The target was a peptidoglycan binding-like domain-containing protein from Xanthomonadaceae: MEPSSKAKPVTEGRSADALKLLIMRVQAALYSKGYDPGAIDGTLSPQTQSALRMFQLAHGIRATGTMTTPTLDALGVRL

The starting binder was an antibody Fv: VH: EVQLVESGGGLVQPGGSLRLSCAASEFTISDSQISWVRQAPGKGLEWVSVIFGEDGTRYADSVKGRFTISRDNSKNTLYLQMNSLRAEDTGVYYCARQDEIGFDYWGQGTLVTVSS VL: DIQMTQSPSSLSASVGDRVTITCQASQDIDYFLNWYQQKPGKAPKLLIFDADDLQTGVPSRFSASGSGTDFTFTISSLQPEDIATYYCHQDYKYRHTFGQGTRLEIK

The two are predicted to dock like this:
């Protein structure tokens, strides 16, 4: 599945390596909050998306399963 | 398909109490974020309260301490307990579901009138 | 709190006219801005979500744009059935706010 048209604010201007590191930081932050994203490998796997969705639902954030700006803010992950 | 049906509105005196219900069908209420949104006669929409996750609840400042949102998962029903009602609480109360996009499903609304 | 300032409060236009409504947020809400149509006696109906994405079944004459703080909603060619009040709504996090609404009438 191609990334959502709304992924652009998070991905714009980033190299593939920088995006991979960002995803790994998100995965690590999810673990620290008690969610299981699977491997910390920089891949938006179905398990990582499910963990994001669970985190979003628990925090009253739109439950997209993607790395949105309010989700990164709530995880403490800077762009 | 997805339906939300509000009930429990009516006429109540200032200082009184009322409990609204929102019965959901074709989806599980505990898997969604559900809000109450109200509309005073001839006025705009005002968000009132949301329930999310396991125990997450939040309230607009105008109702905090007076209103309590809750749900009964066995009945797939959302509630709004309204205490210490004021004239400015008069309006149509909608329940509205949010998941991946904005409020994609709304109930028909139930009218609450707070008047002497 | 994030305030939404919607303009104009009311608007009168002819069938076939291009109609534009704007919303301004008091702080950056990214693309978390939705547009609703409400006809008298009815619940609001979601037309556009995420600033510019058209909900299924909504006619293509409806469109919107914007991000950050400034958002625009457009009806390219007004039809008689478009008589309604239109609201913008921000849902950045659990906090929700609506613009005050724009009442649209046909001349």
């Amino acid at each position: 599945m191609e990334p959502s048209s709304k992924a652009k604010p998070v991905t714009e201007g980033r190299s593939a390596d920088a995006l991979k590191l960002l995803i790994m930081r998100v995965q690590a932050a999810l673990y620290s909050k008690g969610y299981d994203p699977g491997a910390i490998d920089g891949t938006l796997s179905p398990q990582t998306q499910s963990a994001l969705r669970m985190f979003q639902l628990a925090h009253g954030i739109r439950a997209t399963g993607t790395m949105t700006t309010p989700t990164l803010d709530a995880l403490g992950v800077r762009l | 398909e997805v339906q939300l049906v509000e009930s429990g509105g009516g006429l109540v005196q200032p200082g009184g109490s009322l409990r609204l219900s929102c019965a959901a069908s074709e989806f599980t209420i505990s898997d969604s974020q559900i809000s109450w949104v109200r509309q005073a006669p001839g006025k705009g929409l005002e968000w009132v309260s949301v329930i999310f996750g396991e125990d997450g609840t939040r309230y607009a400042d105008s109702v905090k301490g007076r209103f309590t949102i809750s749900r009964d998962n066995s009945k797939n029903t959302l509630y709004l307990q309204m205490n210490s009602l004021r004239a400015e609480d008069t309006g149509v109360y909608y329940c509205a579901r949010q998941d991946e996009i904005g409020f994609d499903y709304w109930g028909q609304g139930t009218l609450v009138t707070v008047s002497s | 709190d994030i305030q939404m300032t919607q303009s104009p409060s009311s608007l009168s236009a002819s069938v076939g006219d291009r109609v534009t409504i704007t919303c301004q947020a008091s702080q950056d809400i990214d693309y978390f801005l939705n547009w609703y149509q409400q006809k008298p006696g009815k619940a609001p109906k979601l037309l556009i979500f995420d600033a510019d994405d058209l909900q299924t079944g909504v006619p293509s004459r409806f469109s919107a744009s914007g991000s950050g703080t400034d958002f625009t909603f457009t009806i390219s060619s007004l039809q008689p059935e478009d008589i309604a009040t239109y609201y913008c709504h921000q849902d950045y996090k659990y906090r929700h706010t609506f613009g005050q609404g724009t009442r649209l009438e046909i001349k």

The site centered on the target's G60–T64 loop and nearby helices. The heavy chain (HC) met R53 and L57 through A63, while the light chain (LC) reached K6, G60, R62 and the area around P70. Binder residues are marked HC or LC, unmarked residues are the target's, and numbering is sequential along each chain. Every structure and binding outcome here came from computation, not measurement.

Each design was compared with the best so far, called the reference.

## Design 1: LC 92

The first swap was Y to I at LC position 92, where tyrosine rested against P70. Computed binding held level, and the reference stayed. Isoleucine still reached P70, suggesting that this contact needed no ring, although backbone hydrogen bonds to G60 and A63 disappeared elsewhere.

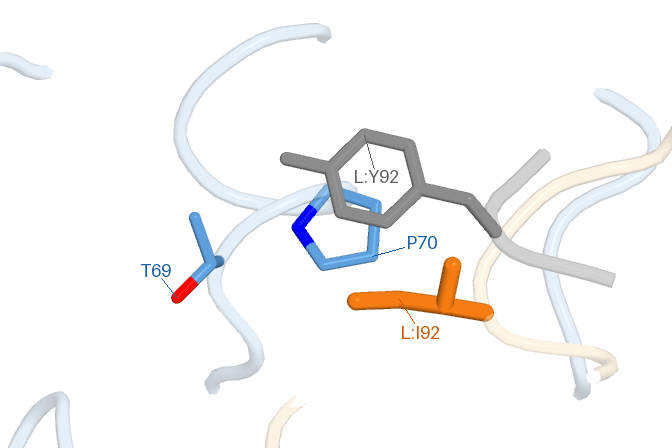
Y (gray) to I (orange) at LC position 92, with target residues T69 and P70 in blue. In every panel, a dashed line is a polar contact in that particular model; the description keeps to bonds found in a majority of the models.

## Design 2: HC 53 and 102, LC 92

This design combined G to R at HC position 53, G to L at HC 102 and Y to A at LC 92. The originals, respectively, hydrogen-bonded to L57's backbone, grazed R62 and touched P70. It was predicted to bind far worse. No reliable pose emerged, leaving the cause open.

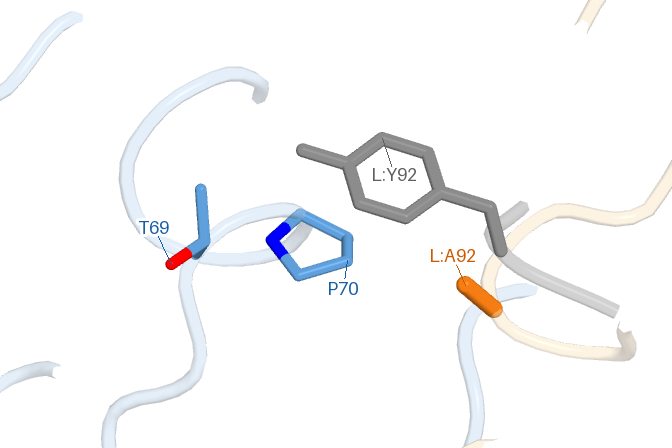
Y to A at LC position 92, near T69 and P70.

## Design 3: LC 31, 50 and 92

The LC swaps were Y to R at position 31, D to S at 50 and Y to L at 92. The tyrosines had covered K6, P9 and P70, while the aspartate held K6 and paired with R62. Computed binding fell sharply. The pose was uncertain, but adding positive charge and removing an acid near K6 and R62 plausibly hurt.

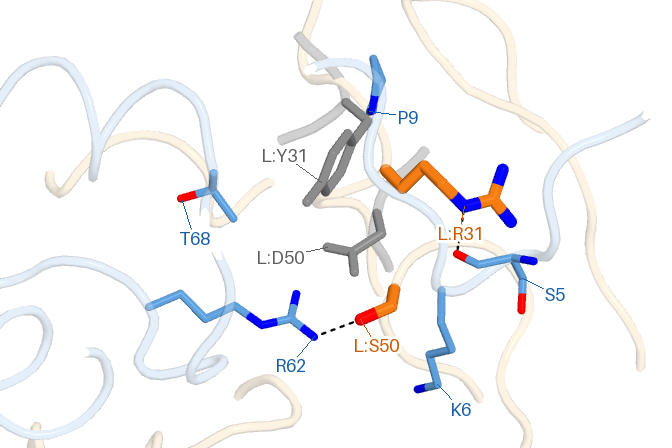
D to S at LC position 50 and Y to R at LC 31, with K6, P9 and R62.

## Design 4: HC 52 and 100, LC 93

Next came F to Y at HC position 52, E to Y at HC 100 and K to L at LC 93. Phenylalanine had lain along A58–G60, glutamate had bonded to R53 and R62's backbone, and lysine had touched P70. The set was predicted to destabilize the complex. Those contacts survived except the R53 salt bridge, while LC Y94 slipped from G60 to I61. Either change may have contributed.

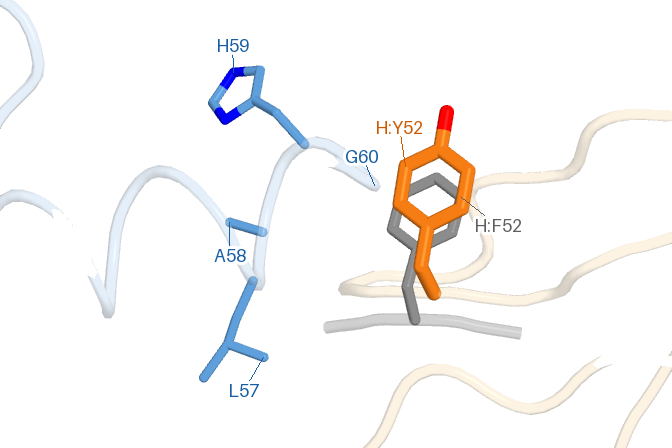
F to Y at HC position 52, beside L57–G60.

## Design 5: LC 94

Swapping Y to N at LC position 94 replaced a residue that met G60 through packing and a backbone hydrogen bond. Predicted binding barely moved. Asparagine kept only the packing, so the bond appeared dispensable.

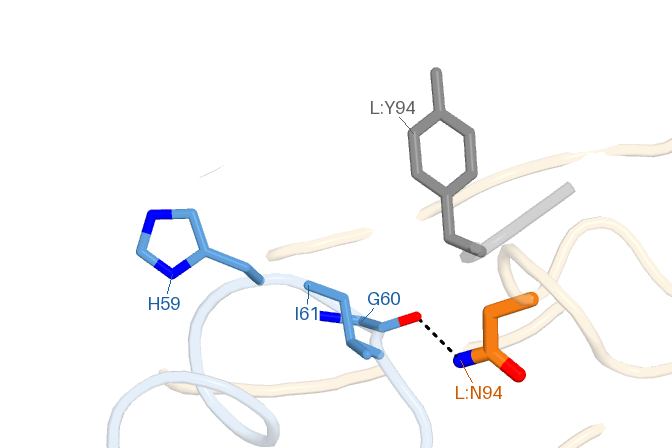
Y to N at LC position 94, with H59, G60 and I61.

## Design 6: LC 32

The swap of F to L at LC position 32 removed a ring lying against R62, T68 and P70. This design was predicted to bind about equally well. Leucine only skimmed the target, but new packing by HC E100 on R53 and LC D91 on R62 may have compensated.

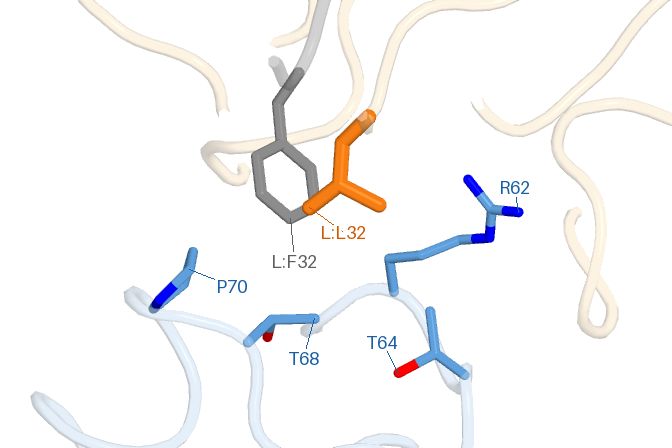
F to L at LC position 32, among R62, T64, T68 and P70.

## Design 7: HC 33 and 100, LC 50

Here Q to L at HC position 33 joined E to D at HC 100 and D to T at LC 50. The originals had hydrogen-bonded to the backbones of I61, R62 and K6, respectively, and the acids had paired with R53 and R62. Computed binding dropped steeply. With no trustworthy pose, disruption of those polar contacts was only a possible explanation.

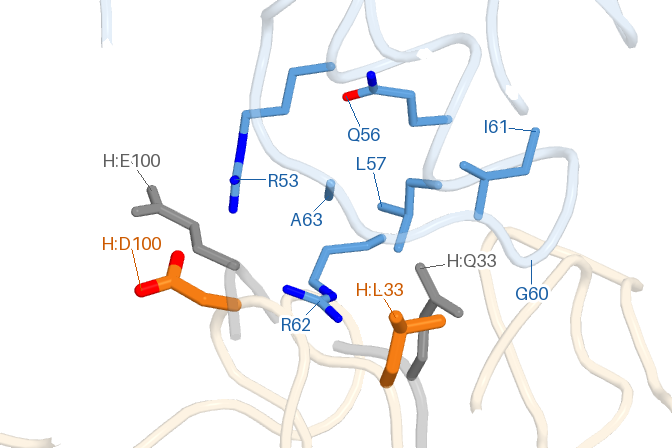
Q to L at HC position 33 and E to D at HC 100, overlaid on the earlier pose near R53, I61 and R62.

## Design 8: HC 52, LC 30 and 34

The swaps were F to S at HC position 52, D to G at LC 30 and N to G at LC 34. These residues had covered A58–G60, hydrogen-bonded to T69 and brushed R62, respectively. The combination was predicted to destabilize the complex severely. The binder could not be placed reliably, perhaps because so much side-chain surface was gone.

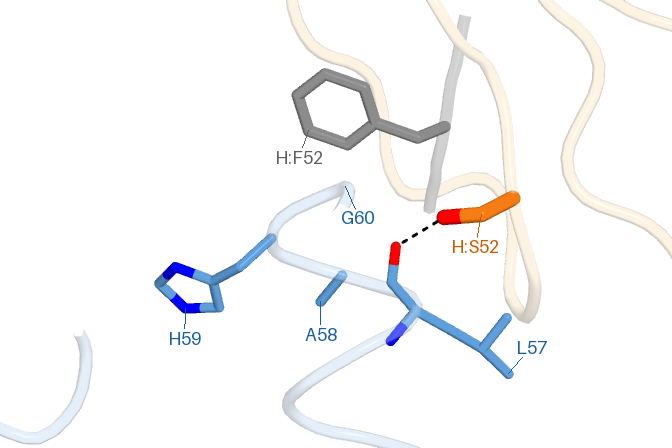
F to S at HC position 52, facing L57–G60.

## Design 9: HC 102

A lone swap, G to P at HC position 102, changed a residue that scarcely reached R62. Computed binding went up, and this became the reference. Proline packed against R62, and its ring may also have stiffened the binder's loop in a useful shape.

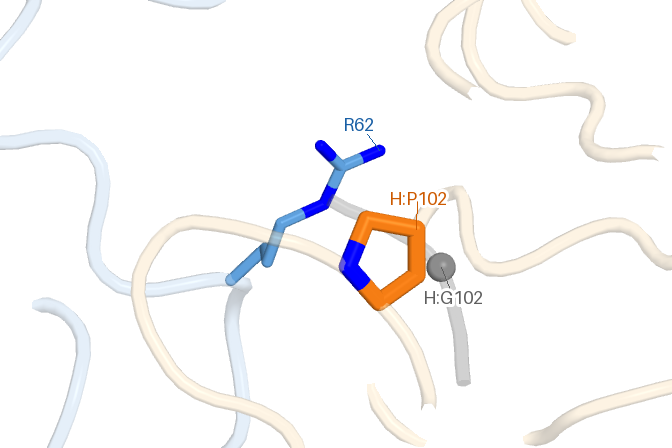
G to P at HC position 102, next to R62.

## Design 10: LC 31, 34 and 92

The LC received Y to W at position 31, N to D at 34 and Y to G at 92. In the new reference, these sites touched K6, grazed R62 and engaged T69 and P70, respectively. Predicted binding was much worse. Tryptophan spread across K6–P9, but glycine nearly lost P70, and LC K93 lost a salt bridge to D73. Such losses may have outweighed the added contacts.

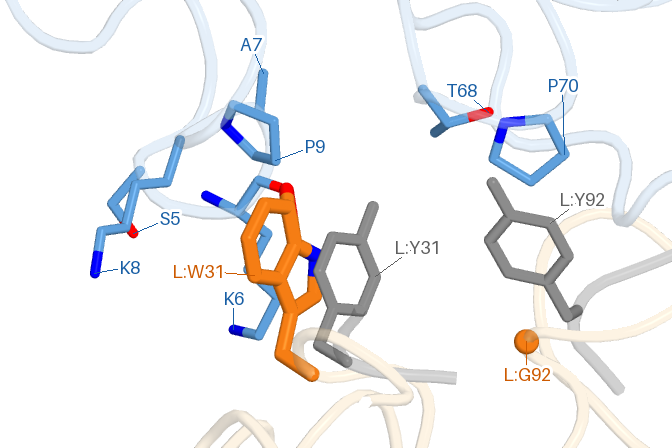
Y to W at LC position 31 and Y to G at LC 92, with S5–P9 and P70.

## Design 11: HC 31 and 99, LC 31

This design carried D to S at HC position 31, D to E at HC 99 and Y to F at LC 31. HC D31 had skimmed R53 and L57, HC D99 had bonded to R53 and A63's backbone, and LC Y31 had touched K6. Computed binding was essentially unchanged. Only the R53 salt bridge vanished, suggesting that it contributed little.

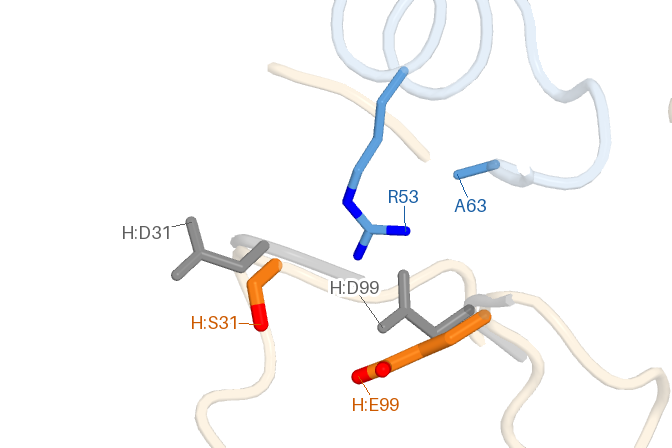
D to E at HC position 99 and D to S at HC 31, with R53 and A63.

## Design 12: HC 31, 56 and 58

In the HC, D to S at position 31 returned with G to K at 56 and R to K at 58. The aspartate had brushed R53 and L57, and the others lacked consistent contacts. The result was predicted to bind better, and all three swaps entered the reference. HC K56 gained a hydrogen bond to A58's backbone, a plausible contributor that was never tested alone.

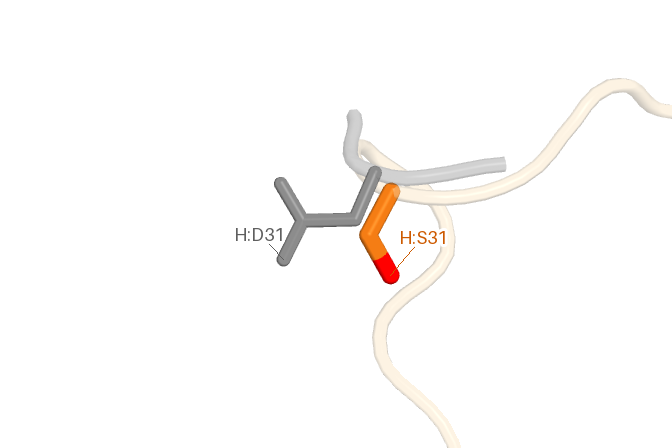
D to S at HC position 31, with no target residue close enough to draw.

## Design 13: HC 103

The next swap, F to L at HC position 103, altered a residue with no persistent target contact. Predicted binding stayed about level, and the swap was not kept. Leucine also stayed off the target, which probably explained the indifference.

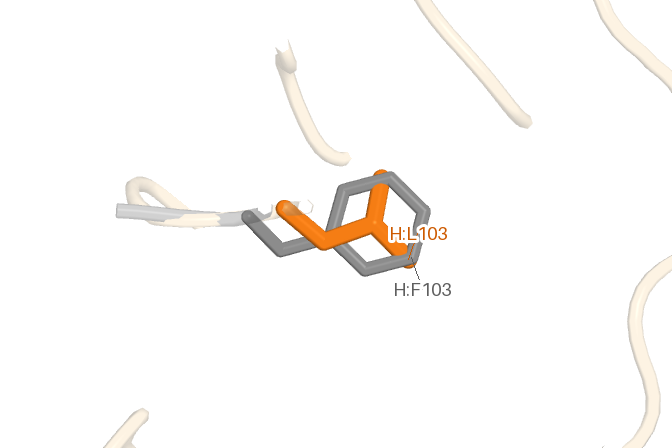
F to L at HC position 103, with no target residue in range.

## Design 14: HC 33 and 52, LC 31

Here Q to F at HC position 33 accompanied F to Y at HC 52 and Y to G at LC 31. Glutamine had touched L57 and G60 and bonded to I61's backbone, while the rings met A58–G60 and K6. Computed binding went far down. The I61 bond and LC 31's K6 packing disappeared, as did bonds to R53, L57 and A63. The bulkier HC residues may have displaced their neighbors.

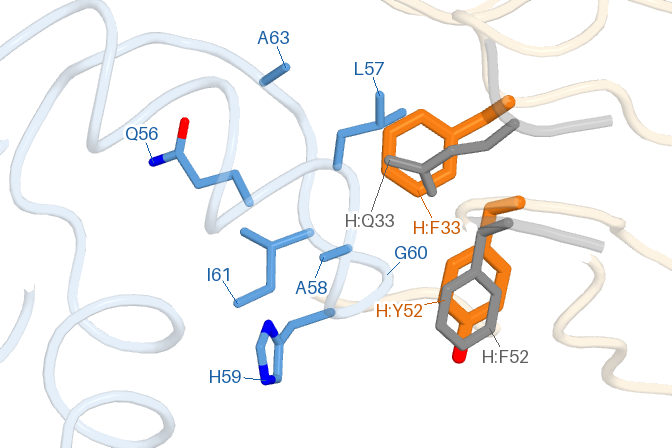
Q to F at HC position 33 and F to Y at HC 52, along Q56–I61.

## Design 15: HC 100, LC 30 and 32

This set comprised E to F at HC position 100, D to L at LC 30 and F to W at LC 32. Glutamate had contacted R62's backbone and T64, aspartate had bonded to T69, and phenylalanine had met R62, T68 and P70. A large destabilization was predicted. There was no dependable pose to explain it, though crowding was possible.

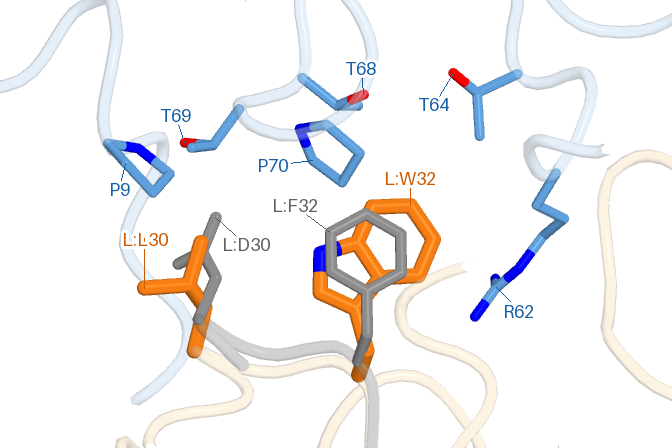
F to W at LC position 32 and D to L at LC 30, near R62 and T68–P70.

## Design 16: HC 32, 52 and 99

The HC swaps were S to H at position 32, F to L at 52 and D to Y at 99. Serine had lacked a stable contact, phenylalanine had covered A58–G60, and aspartate had bonded to R53 and A63. Together they were predicted to stabilize the complex, and all were kept.

Tyrosine retained the A63 backbone bond and traded the salt bridge for packing against R53, L57 and A63. Leucine still covered A58–G60, and histidine stayed clear. Elsewhere, bonds to Y35 and Q56 appeared, while those to A58 and D73 lapsed. Broader packing may have helped, but no swap was isolated.

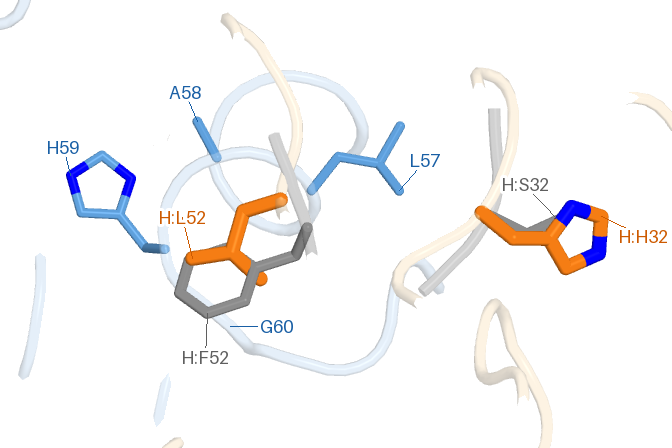
F to L at HC position 52 and S to H at HC 32, with L57–G60.

## What the target favored

Design 16 was best overall and was predicted to bind far better than the start. It carried HC S31, H32, L52, K56, K58, Y99 and P102, with the LC unchanged: VH: EVQLVESGGGLVQPGGSLRLSCAASEFTISSHQISWVRQAPGKGLEWVSVILGEDKTKYADSVKGRFTISRDNSKNTLYLQMNSLRAEDTGVYYCARQYEIPFDYWGQGTLVTVSS VL: DIQMTQSPSSLSASVGDRVTITCQASQDIDYFLNWYQQKPGKAPKLLIFDADDLQTGVPSRFSASGSGTDFTFTISSLQPEDIATYYCHQDYKYRHTFGQGTRLEIK

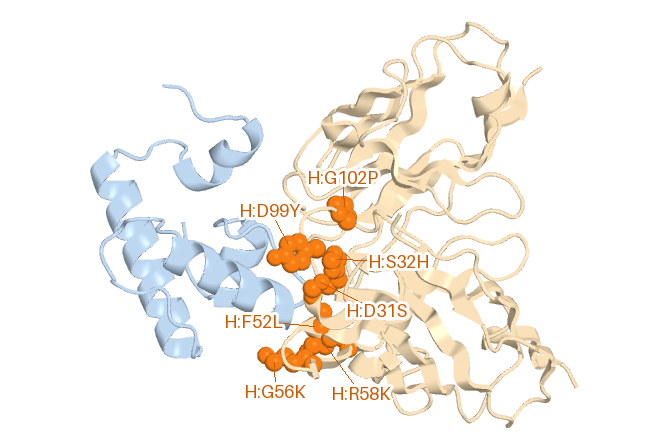
The final complex, with the target pale blue, the binder pale orange and changed side chains as orange spheres.

The predictions favored surrounding R62 with acids at LC 50 and 91 and nonpolar packing from LC 32 and HC 102, where proline gave the only gain traced to a single swap. Acids at LC 50, 52 and 53 met K6. Along Q56–A63, the best design bonded to the target's backbone through HC Q33, G53, Y99 and E100, with a hydrophobic side chain at HC 52, lysine at HC 56 and an aromatic ring at HC 99.

Salt bridges to R53 appeared optional, and LC 32, 92 and 94 each tolerated a somewhat smaller residue. The predictions disfavored combinations that made HC 33 hydrophobic or HC 100 aromatic, removed the acid at LC 30 or 50, or cut contacting rings down to glycine, alanine or serine. Those warnings came from grouped swaps, so each position's share remained uncertain.